A phenylalanine in a surface loop sits at the heart of this site, among a tryptophan, an isoleucine and a rim of mostly acidic side chains. The target is isopentenyl-diphosphate delta-isomerase from the Patescibacteria group, and the binder is a 68-residue miniprotein. Every structure and binding effect described here is computed, and none is measured.

Target sequence: MTEKQVVLVDKDDRQIGVMGKLAAHQGKGTLHRAISVLLYRIRNGETEILLQKRGKEKPLWPLFWTNTICTHPRDGETYVDCALRRLIEEMGIFFKKEDLNFVFRLKYHTQYDEEFSEYELDSVFVGQWDEDVSVDHNEVDSYLWMEIGRLIQDLHQSPGKYTPWFLTIMEHPRTKTMFNKKTI

Starting binder: MEKLVKKLKGLDLEEFLDELRRLGLVDMSEKQAERMYAFLKGYKEYDEEELESIVEGFFRNYRRRRRR

Predicted starting complex, target first:
């Protein structure tokens, strides 16, 4: 039985090793590779973002709202292949790799409690999806399409409903530029 | 248990769409079905056992969502 691992990286996304997933999150955490995906659709002229509510069994930030998926590439797995796999596993979405667009990478460090932290070099991708979603309720509590103007308001008014990295991603200048009406 | 992915990979697109209907995926959009077909035909990153787990999970979750 293979234990789940994450890819350890330096600040430039160069692989420097692998580590067990749990171990990488213990204490202050060890910097590791991550991917975040934001899927959007256009409905009645409005941009909507596909959010997931993290499942109750997640060890970190259970039942928090976050971006479409966030996960860890495996050793030897490309960012895009990881995104394609997890979009199927978590959200039931068979996405086309050519439709995923890298937008930016960020490093974040956030402590969950005295035992666990997230310390990630997170590569953010965006893509359009306007078909059905079929979540795996073992990993995902629920999903929601939210209009981006309303989402931005809610992030400001009720930030405690959202994961810390989602707040950071949505405030990033590149995300704001991507979903400005003149750039979509 | 029979290897679903192995069966599905052996079909052409028309047979694949027919098989999805037989499996109860009657209102899956043609776009999503074609993307699933393309994934199964072109994806080489994982062995067949892992692909089977991914596809079986999808079918299970899809049926659960449909509630018919």
């Amino acid at each position: 039985m293979t234990e789940k691992q994450v890819v350890l990286v330096d600040k430039d996304d160069r692989q420097i090793g692998v580590m067990g997933k749990l171990a990488a999150h213990q204490g202050k955490g060890t910097l590791h590779r991550a991917i975040s995906v934001l899927l959007y659709r256009i409905r009645n002229g409005e941009t909507e973002i596909l959010l997931q509510k993290r499942g109750k069994e997640k060890p970190l930030w259970p039942l928090f709202w976050t971006n479409t998926i966030c996960t860890h590439p495996r050793d030897g797995e490309t960012y895009v292949d990881c995104a394609l796999r997890r979009l199927i596993e978590e959200m039931g979405i068979f996405f086309k790799k050519e439709d995923l667009n890298f937008v930016f990478r960020l490093k974040y460090h956030t402590q969950y409690d005295e035992e666990f932290s997230e310390y990630e070099l997170d590569s953010v991708f965006v893509g359009q999806w306007d078909e059905d979603v079929s979540v795996d309720h073992n990993e995902v509590d629920s999903y929601l399409w939210m209009e981006i103007g309303r989402l931005i308001q809610d992030l400001h008014q009720s930030p405690g409903k959202y994961t810390p990295w989602f707040l950071t991603i949505m405030e990033h200048p590149r995300t704001k530029t991507m979903f400005n009406k003149k750039t979509i | 248990m029979e290897k679903l992915v192995k069966k599905l990979k052996g079909l052409d697109l028309e047979e694949f769409l027919d098989e999805l209907r037989r499996l109860g995926l009657v209102d899956m959009s043609e776009k999503q079905a074609e993307r699933m077909y393309a994934f199964l035909k072109g994806y080489k990153e994982y062995d067949e056992e892992e692909l089977e787990s991914i596809v079986e999970g999808f079918f299970r979750n899809y049926r659960r969502r449909r509630r018919r």

That phenylalanine is the target's F94. The binder meets it with R35, M36 and F39 from helix 3 and F58 from helix 4. Each design is compared with the reference, the best binder so far, beginning with this one.

The first design changes F to L at position 39 and Y to F at position 43, for a predicted loss. In the reference, F39 lies against the target's I88 and F94, while Y43, in the following loop, rests on its D81. The mutant cannot be placed reliably, so neither the smaller side chain nor the missing hydroxyl can be singled out.

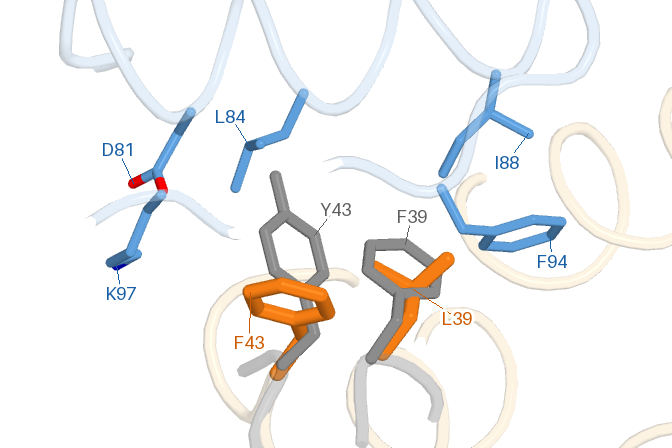
F39L and Y43F overlaid on the earlier pose near the target's D81, I88 and F94, with old side chains gray, new ones orange and target residues blue. These views use one predicted model apiece and draw its polar contacts as dashes; some don't hold up in repeat predictions, and the text doesn't count them.

With K to N at position 31, the design scores below the reference. K31, on helix 3, forms a salt bridge with the target's D130 and touches E131. No dependable pose emerges, but a short, neutral asparagine probably serves this acidic pair less well.

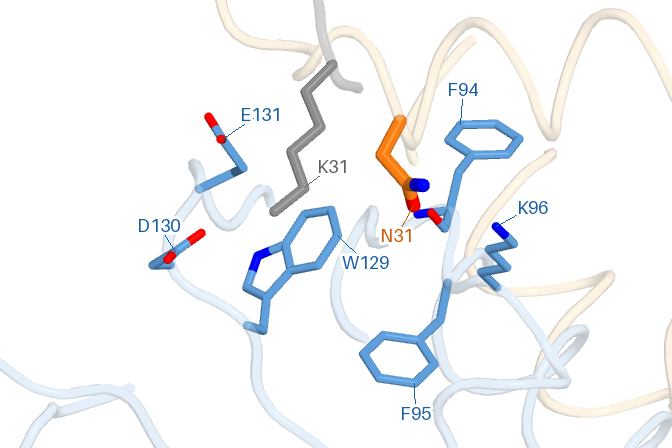
K31N overlaid on the earlier pose, by the target's D130 and E131.

D to N at position 27 and Y to E at position 46 make a poorer predicted binder. Both are loop positions: D27 only grazes the target's D132, whereas Y46 hydrogen-bonds to E77 and leans on E77 and R85. A glutamate might be repelled by E77, though the new binding mode is too uncertain to tell.

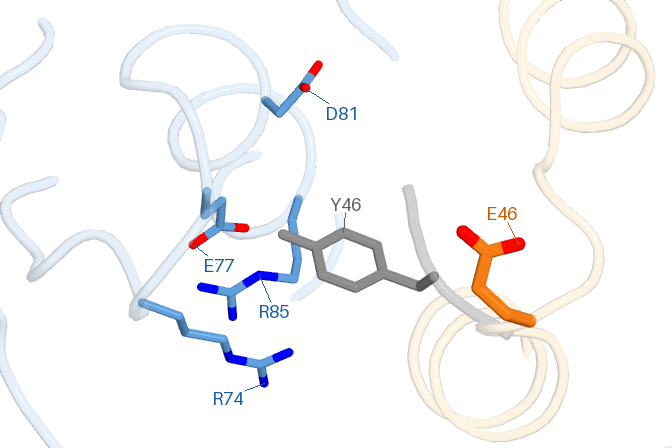
Y46E overlaid on the earlier pose, near the target's E77 and R85.

Q to R at position 32, paired with Y to F at position 43, gives a predicted gain and becomes the reference. On helix 3, arginine keeps the glutamine's hydrogen bond to the target's G92 backbone and its contact with W129. It also reaches E131 and D132 and hydrogen-bonds to S134, and its positive charge plausibly suits this acidic loop. F43 still touches D81 and adds the nonpolar L84, so either mutation could contribute.

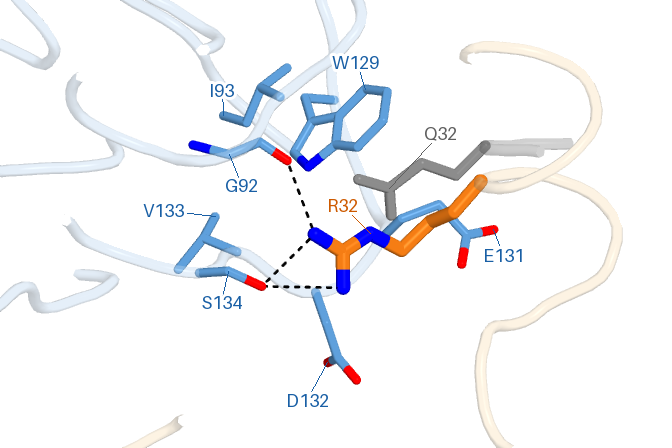
Q32R beside the target's G92, W129, E131, D132 and S134.

Changing F to V at position 58 brings a large predicted loss. The ring of F58 covers the target's G92 and F94, and valine is probably too short to do the same. The model finds no trustworthy arrangement for the mutant.

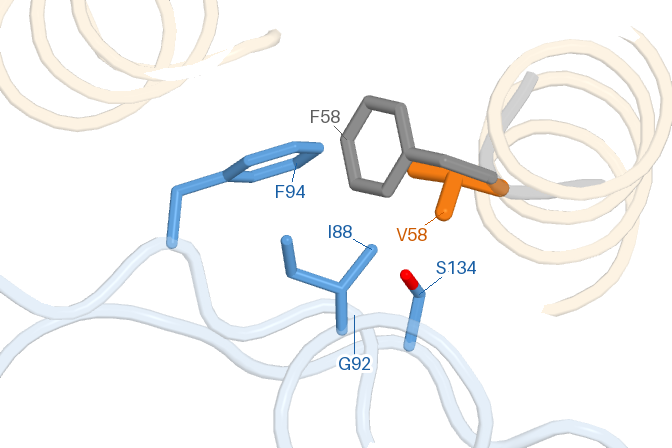
F58V near the target's G92 and F94.

The design with R to M at position 35 and F to I at position 43 scores far below the reference. R35 lies along the target's F94, K96 and W129 and forms a salt bridge with D99, while F43 touches D81 and L84. A charge and a ring go at once, and with the pose unresolved their effects cannot be separated.

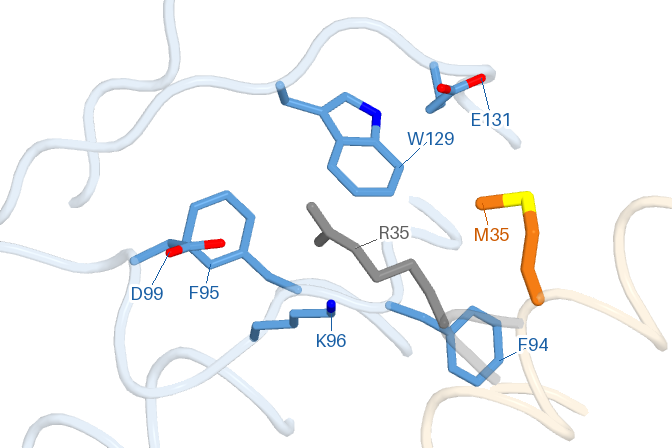
R35M among the target's F94, K96, D99 and W129.

N to I at position 61 with R to F at position 65 is expected to make a much weaker binder. On helix 4, N61 touches the target's V135 and D136, and R65 pairs with D132. Greasy side chains may fit this largely polar stretch poorly, but there is no reliable structure to check.

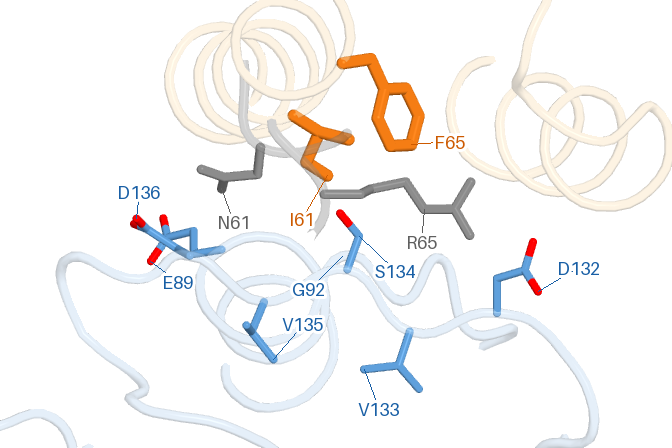
N61I and R65F along the target's loop from D132 to D136.

A to D at position 38 and R to Q at position 68 score above the reference, and both are kept. Neither the helix 3 position nor the chain's last residue steadily touches the target, before or after. Elsewhere, the binder's R32 stops packing against E131, as does Y46 against E77. The contacts do not explain this gain.

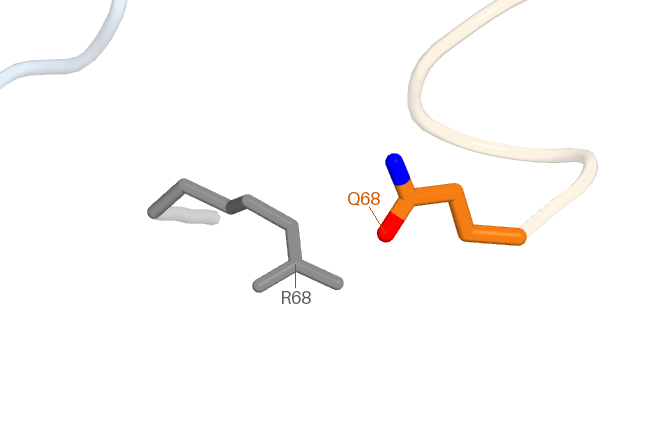
R68Q with the old binder overlaid on the new pose, and no target residue near enough to draw.

On this updated reference, F to V at position 58 is again a far poorer predicted binder. The pose is once more uncertain, which strengthens the inference that valine cannot replace the ring over the target's G92 and F94.

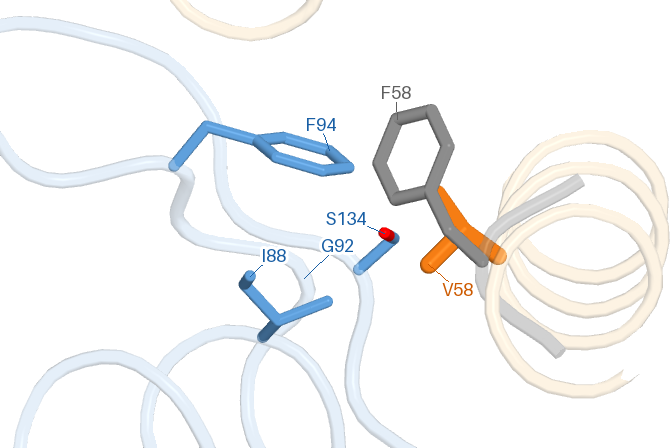
F58V in the updated binder, by the target's G92 and F94.

R to N at position 32 and F to S at position 58 yield a predicted loss. N32 hydrogen-bonds to the target's D132 and the backbones of G92 and F94, but gives up S134. S58 touches F94 and no longer G92, and the binder's R35 leaves W129. New hydrogen bonds also form from the binder's S29 to D132 and Y62 to G92, yet they apparently do not repay the loss of two large side chains.

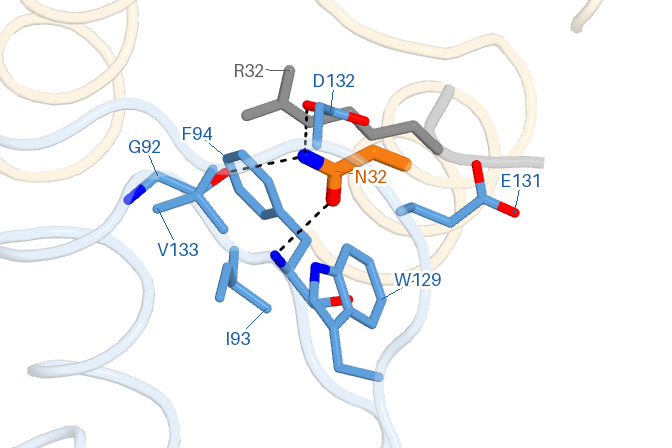
R32N near the target's G92, F94, W129 and D132.

R to L at position 35, together with V to I at position 55, makes a better predicted binder and the new reference. Leucine retains the contacts with the target's F94, K96 and W129 while giving up the D99 salt bridge. On helix 4, isoleucine reaches F94, which valine does not steadily touch, and the binder's R32 trades V133 for E131. Fuller nonpolar packing around F94 is a likely reason, with the credit undivided.

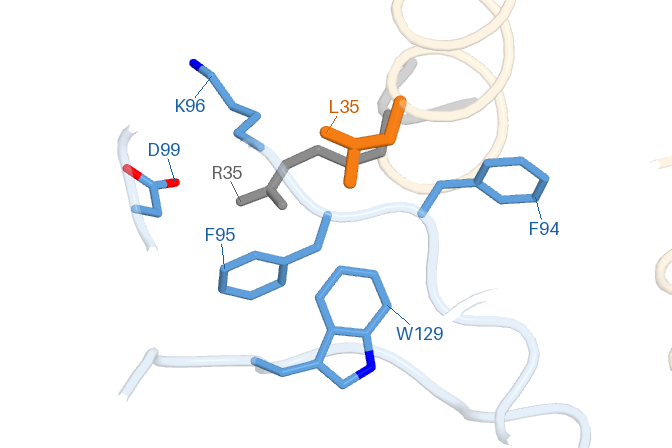
R35L among the target's F94, K96, D99 and W129.

A lone change of N to G at position 61 scores far below the reference and leaves the binding mode in doubt. Glycine removes the side chain that meets the target's V135 and D136, and its flexibility may also loosen helix 4.

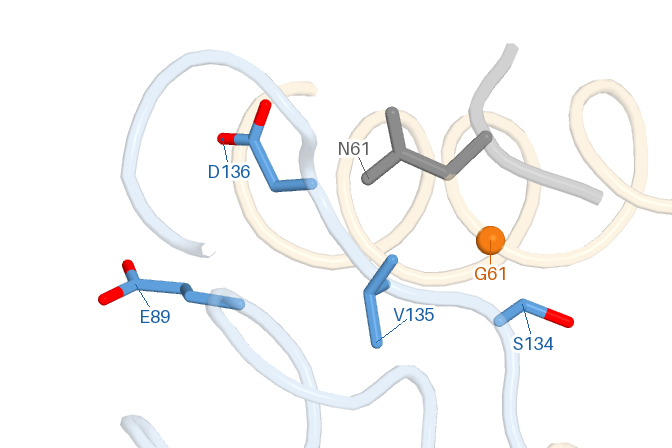
N61G overlaid on the earlier pose, near the target's V135 and D136.

Returning R to Q at position 32 while changing L to M at position 35 produces a large predicted loss. Glutamine holds the target's G92 and W129 but loses E131, D132 and S134. Methionine keeps leucine's partners and adds F95, while the binder's F43 slips off L84 and its R65 touches S134. The shorter reach at 32 is a plausible cause, although methionine may share the blame.

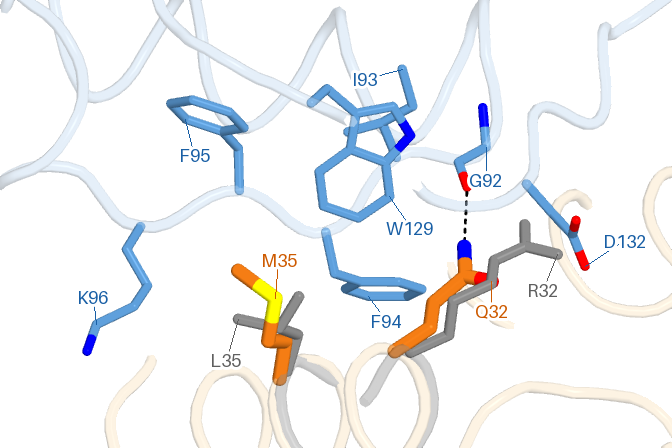
R32Q and L35M near the target's G92, F94, W129 and D132.

With L to Y at position 35 and N to V at position 61, the design is expected to be a weaker binder. Tyrosine adds the target's E131 to leucine's contacts, valine swaps V135 for S134, and the binder's D38 gains a salt bridge with K96. The contacts offer no clear cause, though valine generally favors a helix less than many side chains do.

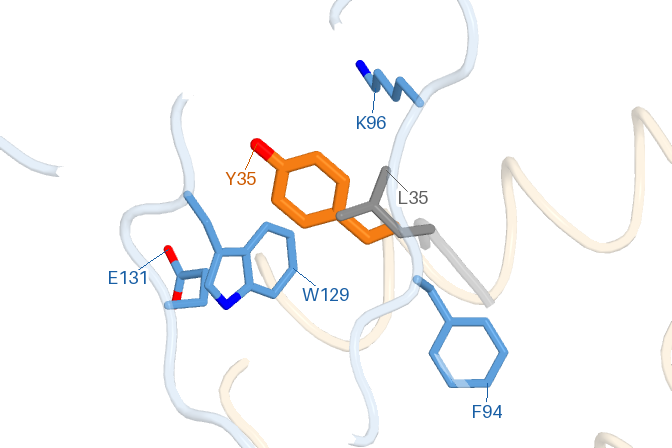
L35Y against the target's F94, K96, W129 and E131.

R to S at position 65 delivers a predicted gain on its own and is carried forward. The salt bridge to the target's D132 disappears, and serine instead sits against S134 and hydrogen-bonds to it. A short polar group seems to fit here better than a long, flexible one.

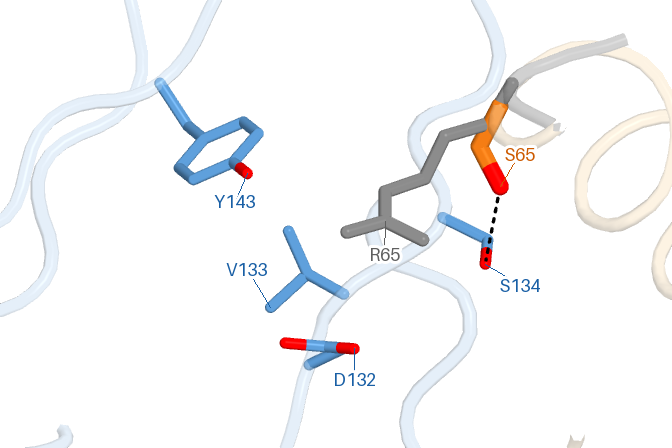
R65S beside the target's D132 and S134.

L to E at position 35 and E to I at position 45 make a far poorer predicted binder. The pose shifts, and E35 keeps the target's F94 but loses K96 and W129. In the loop, I45 escapes the like charge of D81 and touches E77. The binder's R32 moves from G92 to F94, and its S29 and K31 let go of E131. A carboxylate against aromatic rings may be the trouble, though it is not tested alone.

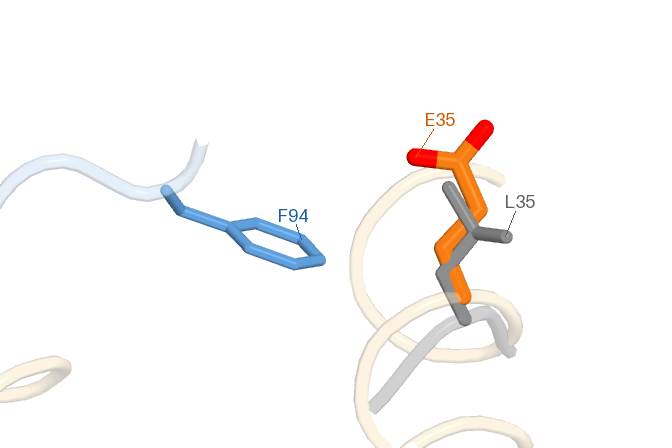
L35E near the target's F94, with the old binder overlaid on the new pose.

L to K at position 17 and Y to F at position 62 score about level with the reference, which stays in place. Position 17, on helix 2, makes no lasting target contact, and either ring at 62 only brushes the target's S134. The binder's F43 loses L84 at no evident cost.

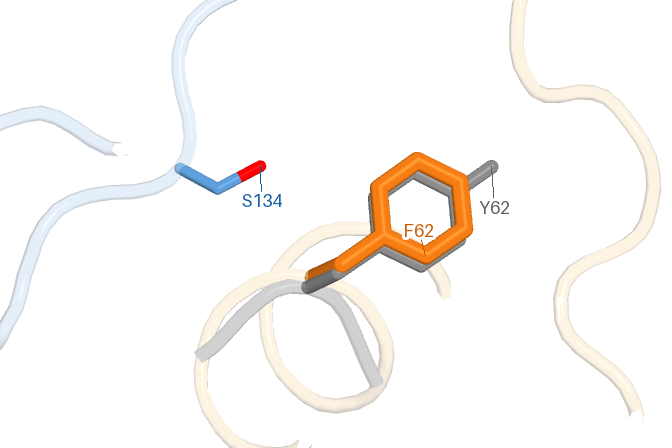
Y62F near the target's S134.

The best design overall is the one completed by R to S at position 65. It carries R32, L35, D38, F43, I55, S65 and Q68, scores far above the starting binder and has a confidently predicted interface.

Final binder: MEKLVKKLKGLDLEEFLDELRRLGLVDMSEKRAELMYDFLKGFKEYDEEELESIIEGFFRNYRRSRRQ

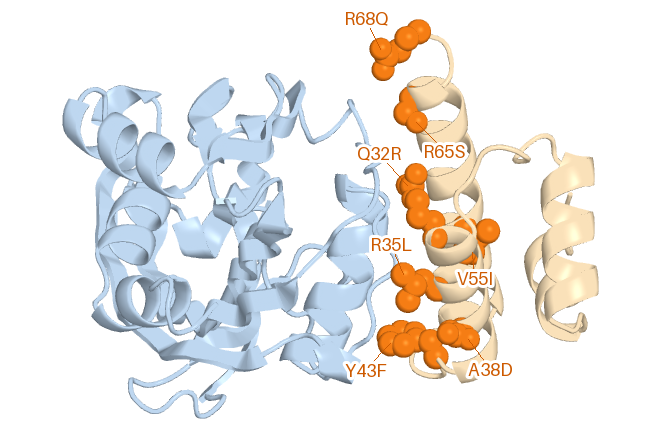
The final complex, with the target pale blue, the binder pale orange and side chains that differ from the start as orange spheres.

The predictions favor a nonpolar cluster around the target's F94, built from the binder's L35, M36, F39, I55 and F58, with I54 nearby on R85 and I88. The ring at 58 has the clearest support. Leucine at 35 appears in the best design, while designs with methionine, tyrosine or glutamate there all score lower, always alongside another mutation.

Along the target's loop from D130 to D136, they favor polar side chains of suitable length: lysine at 31, a far-reaching arginine at 32, asparagine at 61 and a small serine at 65. On the other flank, the best design keeps rings at 43 and 46, facing the target's D81, L84 and R85, and E50 paired with R74.

The changes to avoid, by these predictions, are valine at 58, glycine at 61, asparagine at 31 and probably an acid at 35. Extra contacts alone are a poor guide, and a salt bridge can be worth giving up when another side chain fits the spot better.